Researcher: The target is RDM1-like, an RAD52 motif-containing protein 1-like sequence from Gastropoda: MASDVEIIEFQIPTCNRKNLFVTNIPVSQSEAEIYHQLDNCFSKYGLLHEIQIFRHGGPASHEQPSNAMYAFVKFYSSMAARKAKEQLNDQLTIAGNLCKIAFAKRRNLQTLSRPLHLSKCVELANFYLGFNGWSSKVTKLEEDKDVLPVDGVSKVRYFCVVSLCVAHHNLSCDGLGAWEETYNKADPMSRVGVTAKSKKLSQQRALENAFSKLLIIVLGNGKVSVEVNTTLTEQILRTNHVDDSELLKVNEVDHKLAPDSENEDFDQSDLDGANLQILQELEDT

The starting design is a 67-residue minibinder: GFRSLARILEEHPNLSARNVIRIIELIAEDGGSASDEDIEAIRAVIRRLFPDEREAQAILEVLERAR

Predicted structure:
Amino acid sequence: MASDVEIIEFQIPTCNRKNLFVTNIPVSQSEAEIYHQLDNCFSKYGLLHEIQIFRHGGPASHEQPSNAMYAFVKFYSSMAARKAKEQLNDQLTIAGNLCKIAFAKRRNLQTLSRPLHLSKCVELANFYLGFNGWSSKVTKLEEDKDVLPVDGVSKVRYFCVVSLCVAHHNLSCDGLGAWEETYNKADPMSRVGVTAKSKKLSQQRALENAFSKLLIIVLGNGKVSVEVNTTLTEQILRTNHVDDSELLKVNEVDHKLAPDSENEDFDQSDLDGANLQILQELEDT
Amino acid sequence: GFRSLARILEEHPNLSARNVIRIIELIAEDGGSASDEDIEAIRAVIRRLFPDEREAQAILEVLERAR
Repeated sequence: MASDVEIIEFQIPTCNRKNLFVTNIPVSQSEAEIYHQLDNCFSKYGLLHEIQIFRHGGPASHEQPSNAMYAFVKFYSSMAARKAKEQLNDQLTIAGNLCKIAFAKRRNLQTLSRPLHLSKCVELANFYLGFNGWSSKVTKLEEDKDVLPVDGVSKVRYFCVVSLCVAHHNLSCDGLGAWEETYNKADPMSRVGVTAKSKKLSQQRALENAFSKLLIIVLGNGKVSVEVNTTLTEQILRTNHVDDSELLKVNEVDHKLAPDSENEDFDQSDLDGANLQILQELEDT
Repeated sequence: GFRSLARILEEHPNLSARNVIRIIELIAEDGGSASDEDIEAIRAVIRRLFPDEREAQAILEVLERAR
């Protein structure tokens, strides 16, 4: 079924039609080599969100050796994923193995509300809007002086407002972000370090929030249009105010720490979500 | 065309009524057309996603003009 319109959001893609399950990948190659080959082959069809590579098999008995690898290749566009599957299924070989490609059968519900990390937002915006097609500026960056110590531990919290502009489409929207850190009152250098971090990460969260309001509309002929998932009236009314619900969003997620950084702390819930997705995909294939 | 719009709206249930109206206008400006079956499927999705009758009707009026 061909799609004649698609909407791309600045969110982690969760639709099964964007996620390709690749099997029969030989164990004879390293994960890095497999990643490179998958990226080269699949990126020709569209921008990739993520490639995850796994070994098949849990705790094996001593009579069942470790087996082939499998991968999930996740696109932002379902049209790109479909084209890749149609062209590469029964055609893609890795180290002599003919790989099978299918759409993933289960959506990972754990990732549904997670914001897209800033580096991915920038990559997505550059892909669809062009590297000169958008800009941002910080319109407010202030310390939240009302934050109180918790369990006697002092905190610094910063709040940031960013204006995101998409010049070729006459659109703008605001993003709201906050970040807090604890510090040691007895050490002046402790507060200096966490202040810099809180300012930086509040700005990252604000820009991520701004991108989350954009809708990229791809028409059947390949034309791209952009919309904001708020009305212009609502945007105007909010340009001078902070939405408290957006501040809680930043603190509730508490992952992905730095802009343009690969410093990520995987928490246990992220690992549990990935494991659940793998079990669902293996059960249904 | 409008062929896939019903499915696309189901995949993006948090769109505002203004967003849906603008998407319909963009498809129509690009020369999109639709069968009666496609239009009825889109109507059903709009009524389900927008329980406020005023919002749903505004979208449906735009859809009717675009068909």

How does it sit?

Modeller: All structures and binding effects here are computed, not measured. The binder's first two helices and the loop between them lie across target strands. Binder I8, L15, I23, L26 and I27 cover a nonpolar patch made of target V5, I7, L215 and I217. Around it, binder E11, R22 and D30 form salt bridges with target R17, E227 and K223, respectively.

Researcher: Take L15F with R18I. Loop residue L15 rests on target L215, while R18 in helix 2 has no steady contact. I claim this variant is predicted to bind better than its parent, the best design so far. Agree?

Modeller: Disagree; predicted binding is far worse, with no reliable placement on the target. A ring may fit poorly at 15, but the two swaps can't be separated.

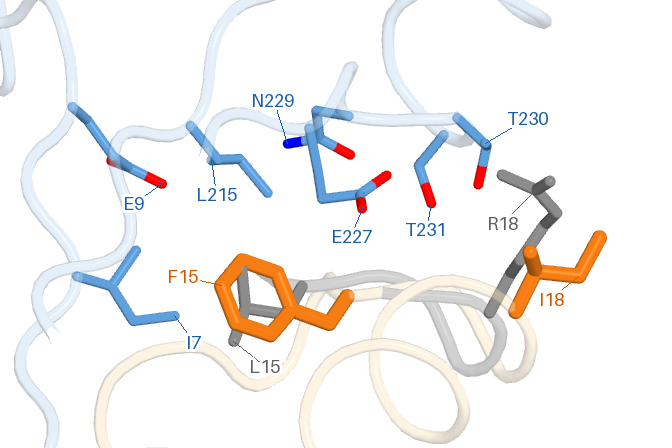
L15F and R18I near target I7, L215 and N229, with old side chains gray, new ones orange and target residues blue. The close-ups each come from a single predicted structure, whose polar contacts are dashed; the text follows the consensus of the predictions, so the two can differ.

Researcher: E11Y with L15E replaces the salt bridge partner of target R17 and the leucine against target L215. Stronger or weaker?

Modeller: Predicted to be much weaker, and the pose is uncertain. Tyrosine can't keep the charge pair, and glutamate brings charge to a nonpolar spot. Either could hurt.

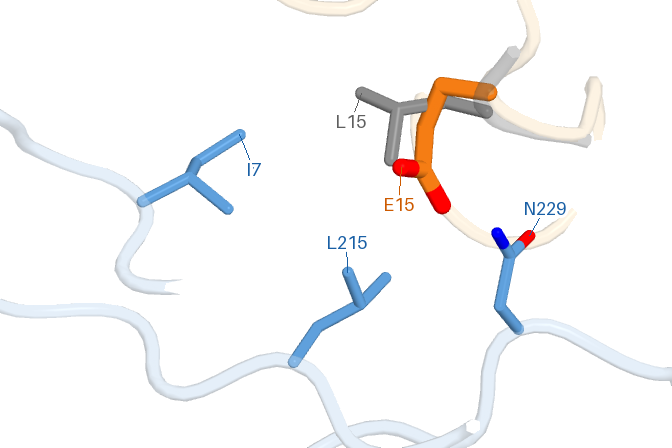
L15E laid onto the parent's pose, near target I7, L215 and N229.

Researcher: What does L15N alone, at that same contact with target L215, do to affinity?

Modeller: It sharply lowers predicted affinity, again leaving no dependable pose. Asparagine is near leucine in size but polar, which suggests that this site needs a greasy side chain.

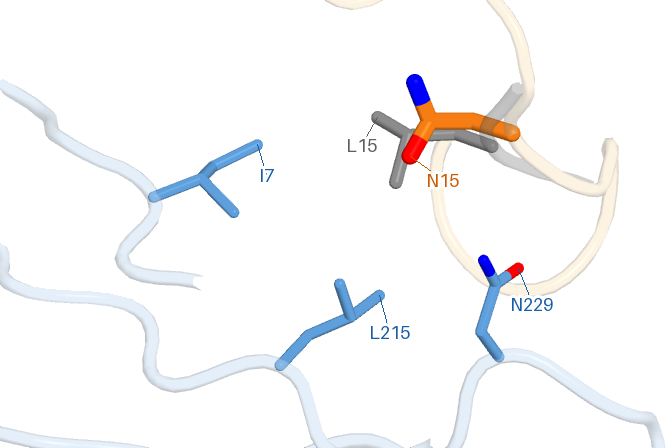
L15N laid onto the parent's pose, beside target I7 and L215.

Researcher: N19 in helix 2 touches target L215 and hydrogen-bonds to the backbone of target V228. What happens with N19F?

Modeller: Binding is predicted to fall steeply, and the binder finds no clear position. The ring can't make that hydrogen bond, and it may be too bulky so close to the strand.

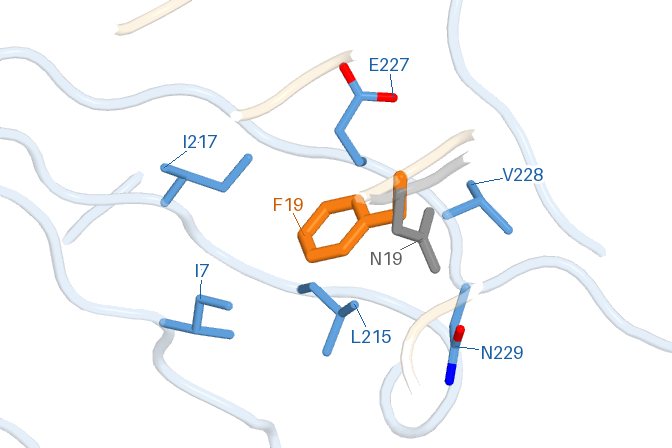
N19F near target L215, E227 and V228.

Researcher: Now S4L, N19H and I27E. S4 in helix 1 touches target S3, N19 meets target L215 and V228, and I27 in helix 2 lies on target V5. Say I call this a better predicted binder.

Modeller: I disagree; it's predicted to be far worse, with no trustworthy pose. Another ring at 19 and a charge beside target V5 are both plausible causes, but no swap is isolated.

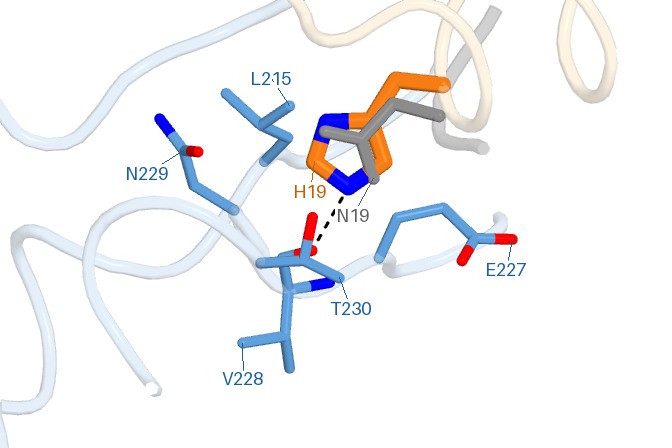
N19H near target L215, E227 and V228.

Researcher: R3, in the opening loop, hydrogen-bonds through its backbone to target D4. Is R3D stronger or weaker?

Modeller: Stronger in the prediction, so it becomes the parent. The hydrogen bond is gone, and the new aspartate sits near the like charge of target D4. These contacts don't explain the gain.

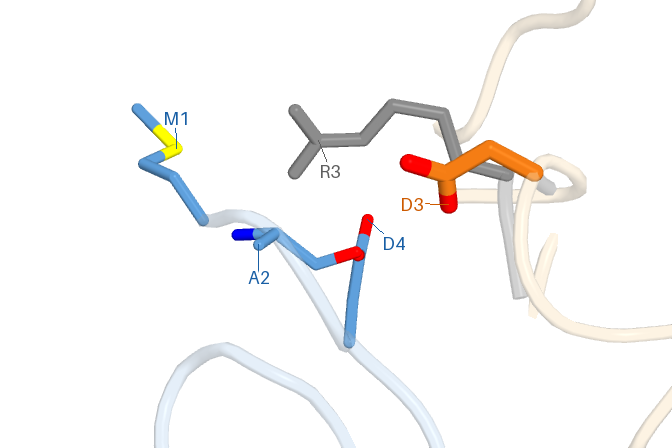
R3D near target M1, A2 and D4.

Researcher: Next come N14W, L15I and D30V. Loop residue N14 grazes target N229, and L15 sits on target L215. D30, in helix 2, touches target L219 and hydrogen-bonds to N221. What do they do to affinity?

Modeller: They lower predicted affinity greatly. W14 reaches target E9, L215 and N229, but I15 only brushes target I7. V30 meets target S3 and L219 without the hydrogen bond, and binder H12 loses its hold on target E9. The added bulk may disturb the loop, though the blame can't be assigned.

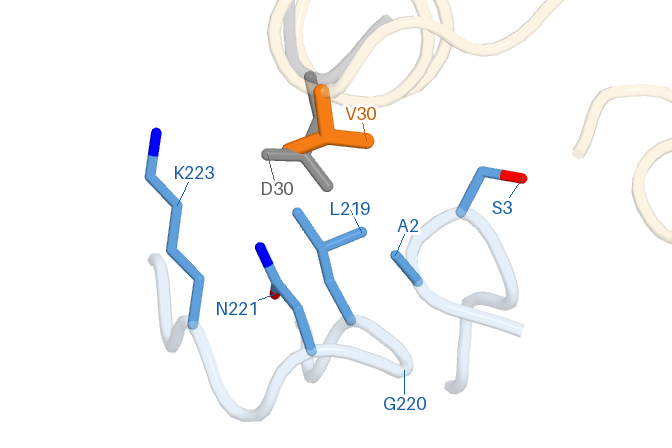
D30V near target S3, L219, N221 and K223.

Researcher: Loop residue S16 hydrogen-bonds to target T230, and L26 in helix 2 covers target I217 and S225. What happens with S16Y and L26V?

Modeller: Predicted binding drops a long way. Y16 leans on target N229 and T230 without the hydrogen bond. V26 touches target L219 and S225 but leaves I217, perhaps because it is too short. Either loss could matter.

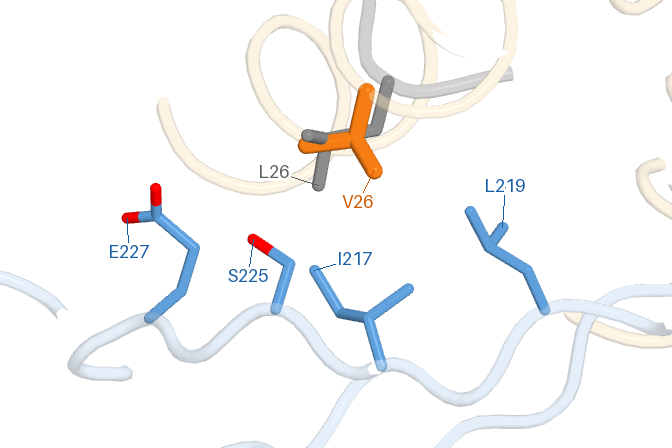
L26V near target I217, L219 and S225.

Researcher: S4N and I8V are both in helix 1. S4 now skims target S3, D4 and V5, and I8 rests on target V5 and I7. My claim is that the pair improves predicted binding.

Modeller: Agreed, it is predicted to bind better, and both swaps carry forward. N4 lies against target D4 and hydrogen-bonds to the backbone of V5, while V8 keeps both nonpolar contacts. An amide suits exposed strand backbone and may explain the gain, but neither swap appears alone.

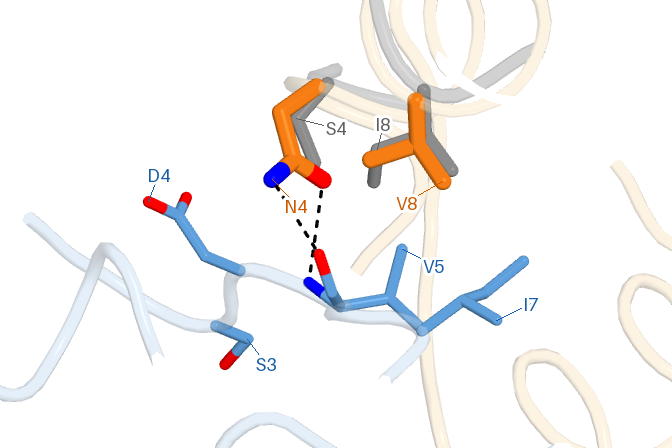
I8V and S4N near target D4, V5 and I7.

Researcher: Consider R7W, L15Y and I23T. R7 in helix 1 is near the like charge of target R17. L15 touches target I7 and L215, and I23 in helix 2 touches target I7 and I217. Stronger or weaker?

Modeller: Far weaker, by prediction. W7 lies against target R17, and Y15 keeps the leucine's partners while adding a hydrogen bond to target E9. T23 only skims target V5, I7 and I217. A hydroxyl in the nonpolar patch or a ring at 15 may outweigh the new contacts.

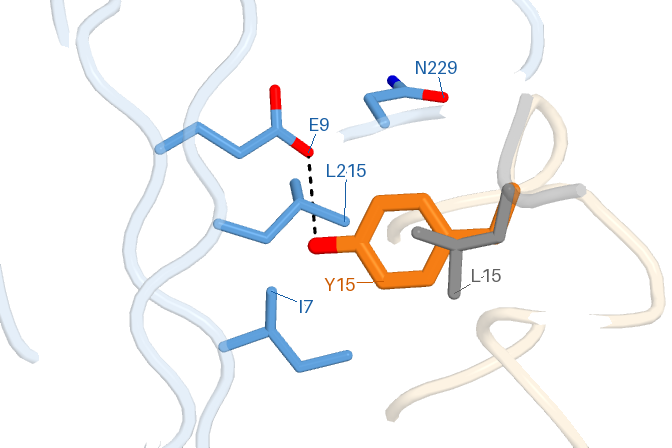
L15Y near target I7, E9 and L215.

Researcher: What does R7Q alone, replacing that positive charge near target R17, do to affinity?

Modeller: Nothing meaningful; predicted affinity holds steady, and the parent stays. Q7 hardly reaches target R17, and binder D30 loses its salt bridge to target K223. Either the repulsion is mild or that loss offsets the relief.

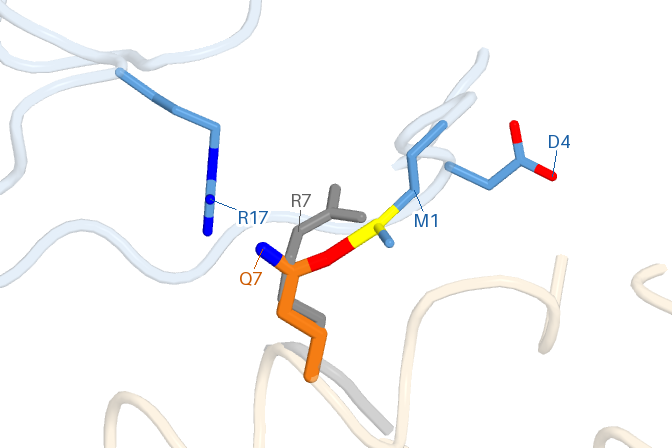
R7Q near target M1, D4 and R17.

Researcher: Loop residue H12 sits against target I7 and E9, hydrogen-bonding to the I7 backbone and to E9. What happens with H12M?

Modeller: Predicted binding goes down. M12 still touches both residues but makes neither hydrogen bond, and a new bond from binder D3 to target S3 doesn't make up for it. Histidine's polar ring seems to offer more than filling space.

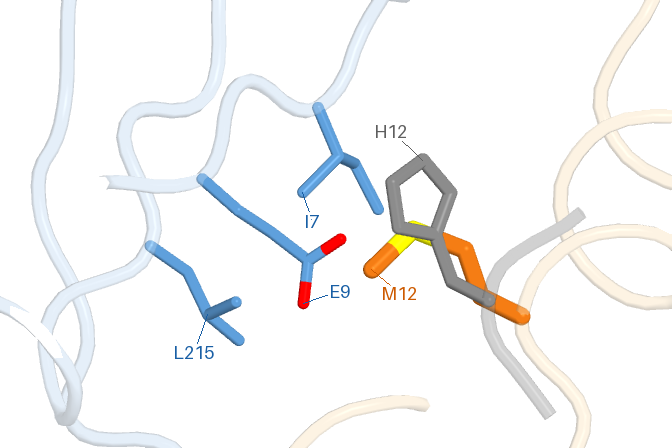
H12M near target I7, E9 and L215.

Researcher: Then H12N, L15W and R22K. H12 has those two hydrogen bonds, L15 lies on target I7 and L215, and R22 in helix 2 pairs with target E227. A better predicted binder: agree or disagree?

Modeller: Disagree; the prediction is much worse. N12 scarcely touches target E9, and K22 meets target E227 without a salt bridge. W15 keeps the leucine's partners, but binder V8 leaves target V5 and I7. Binder N19 leaves target L215 and gains a hydrogen bond to the backbone of T230. The large ring may shift the binder, though all three swaps are suspects.

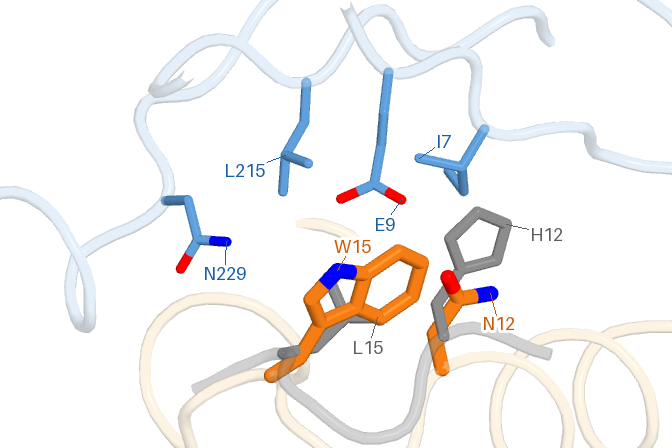
L15W and H12N near target I7, E9 and L215.

Researcher: How about G1S, R22H and I27F? G1, at the chain's tip, shares a backbone hydrogen bond with target S3. R22 has its salt bridge to target E227, and I27 touches target V5. Stronger or weaker?

Modeller: Predicted to be far weaker. S1 keeps the backbone bond, H22 trades the salt bridge for a hydrogen bond, and F27 spreads across target D4, V5 and L219. The lost charge pair or crowding at 27 could be responsible.

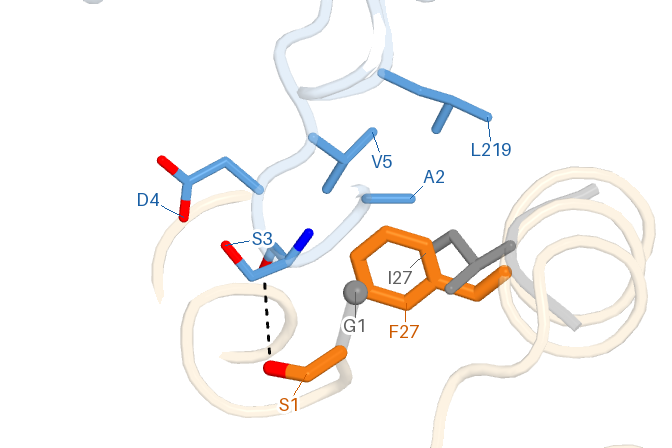
I27F and G1S near target S3, D4, V5 and L219.

Researcher: Now N19V, I23V and S33R. N19 touches target L215 and bonds to the V228 backbone, I23 contacts target I7 and I217, and loop residue S33 has no steady partner. What do they do to affinity?

Modeller: They raise predicted affinity, and this variant becomes the parent. V19 keeps target L215 without the hydrogen bond, V23 keeps I217, and R33 makes no lasting contact. Binder S16 gains a backbone hydrogen bond to target N229. Compact nonpolar side chains may seat helix 2 better, though no swap earns the credit alone. Since the bond at 19 is dispensable here, bulk looks the likelier problem with N19F.

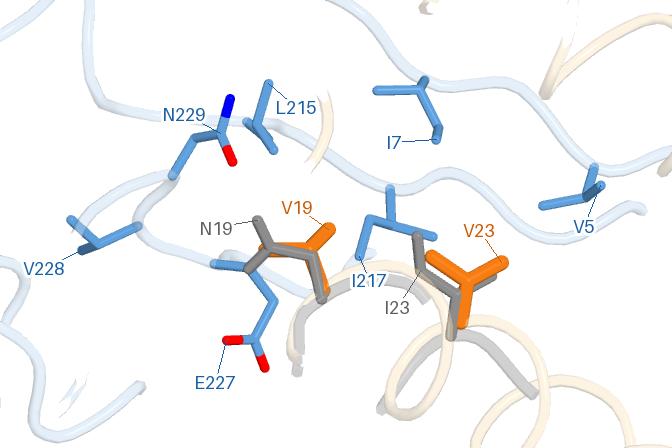
N19V and I23V near target I7, L215, I217 and V228.

Researcher: Take D3N, S16V and L26Y. D3 sits near target D4, S16 has that backbone bond to target N229, and L26 covers target I217 and S225. What happens to binding?

Modeller: It is predicted to drop sharply, with no convincing pose, so the parent stays. Tyrosine may crowd the strands, or valine may strain the loop, but their effects can't be separated from that of D3N.

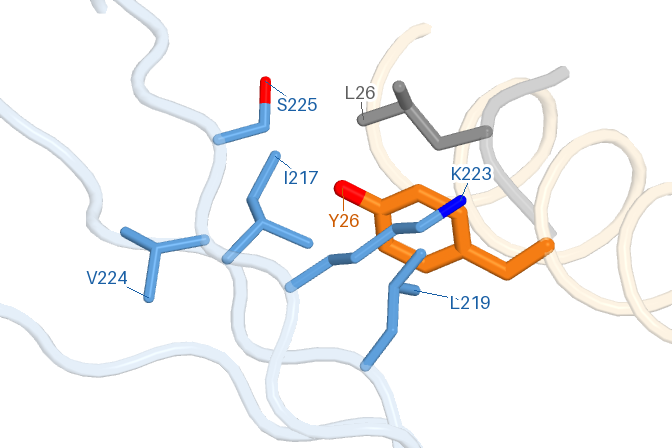
L26Y laid onto the parent's pose, near target I217, L219 and S225.

Researcher: Which design is best overall?

Modeller: The one carrying R3D, S4N, I8V, N19V, I23V and S33R. It is predicted to bind far better than the start, with a confidently modelled interface: GFDNLARVLEEHPNLSARVVIRVIELIAEDGGRASDEDIEAIRAVIRRLFPDEREAQAILEVLERAR

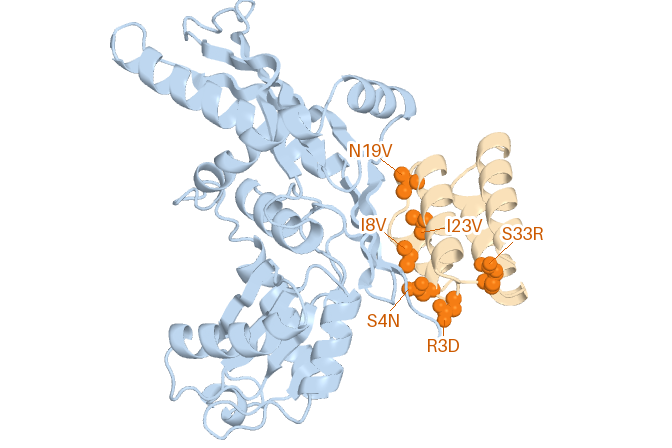
The final complex, with the target pale blue, the binder pale orange and side chains that differ from the start as orange spheres.

Researcher: So what does this target want from a binder?

Modeller: The predictions favor modest aliphatic side chains over target V5, I7, L215 and I217: valine at binder positions 8, 19 and 23, and leucine or isoleucine at 15, 26 and 27 as in the start. Leucine at 15 looks especially important, since every variant replacing it fares far worse, although only L15N isolates it.

Around that patch, they favor histidine at 12 for the target's I7 backbone and E9, and asparagine at 4 for its V5 backbone. The best design also keeps binder E11, R22 and D30 paired with target R17, E227 and K223. Aspartate is preferred to arginine at 3, for unclear reasons, and 7 tolerates glutamine.

They weigh against polar side chains at 15, a ring at 19 and losing the hydrogen bonds at 12. On the weaker evidence of combined swaps, avoid new aromatic bulk or charge over the nonpolar patch, even when it adds contacts.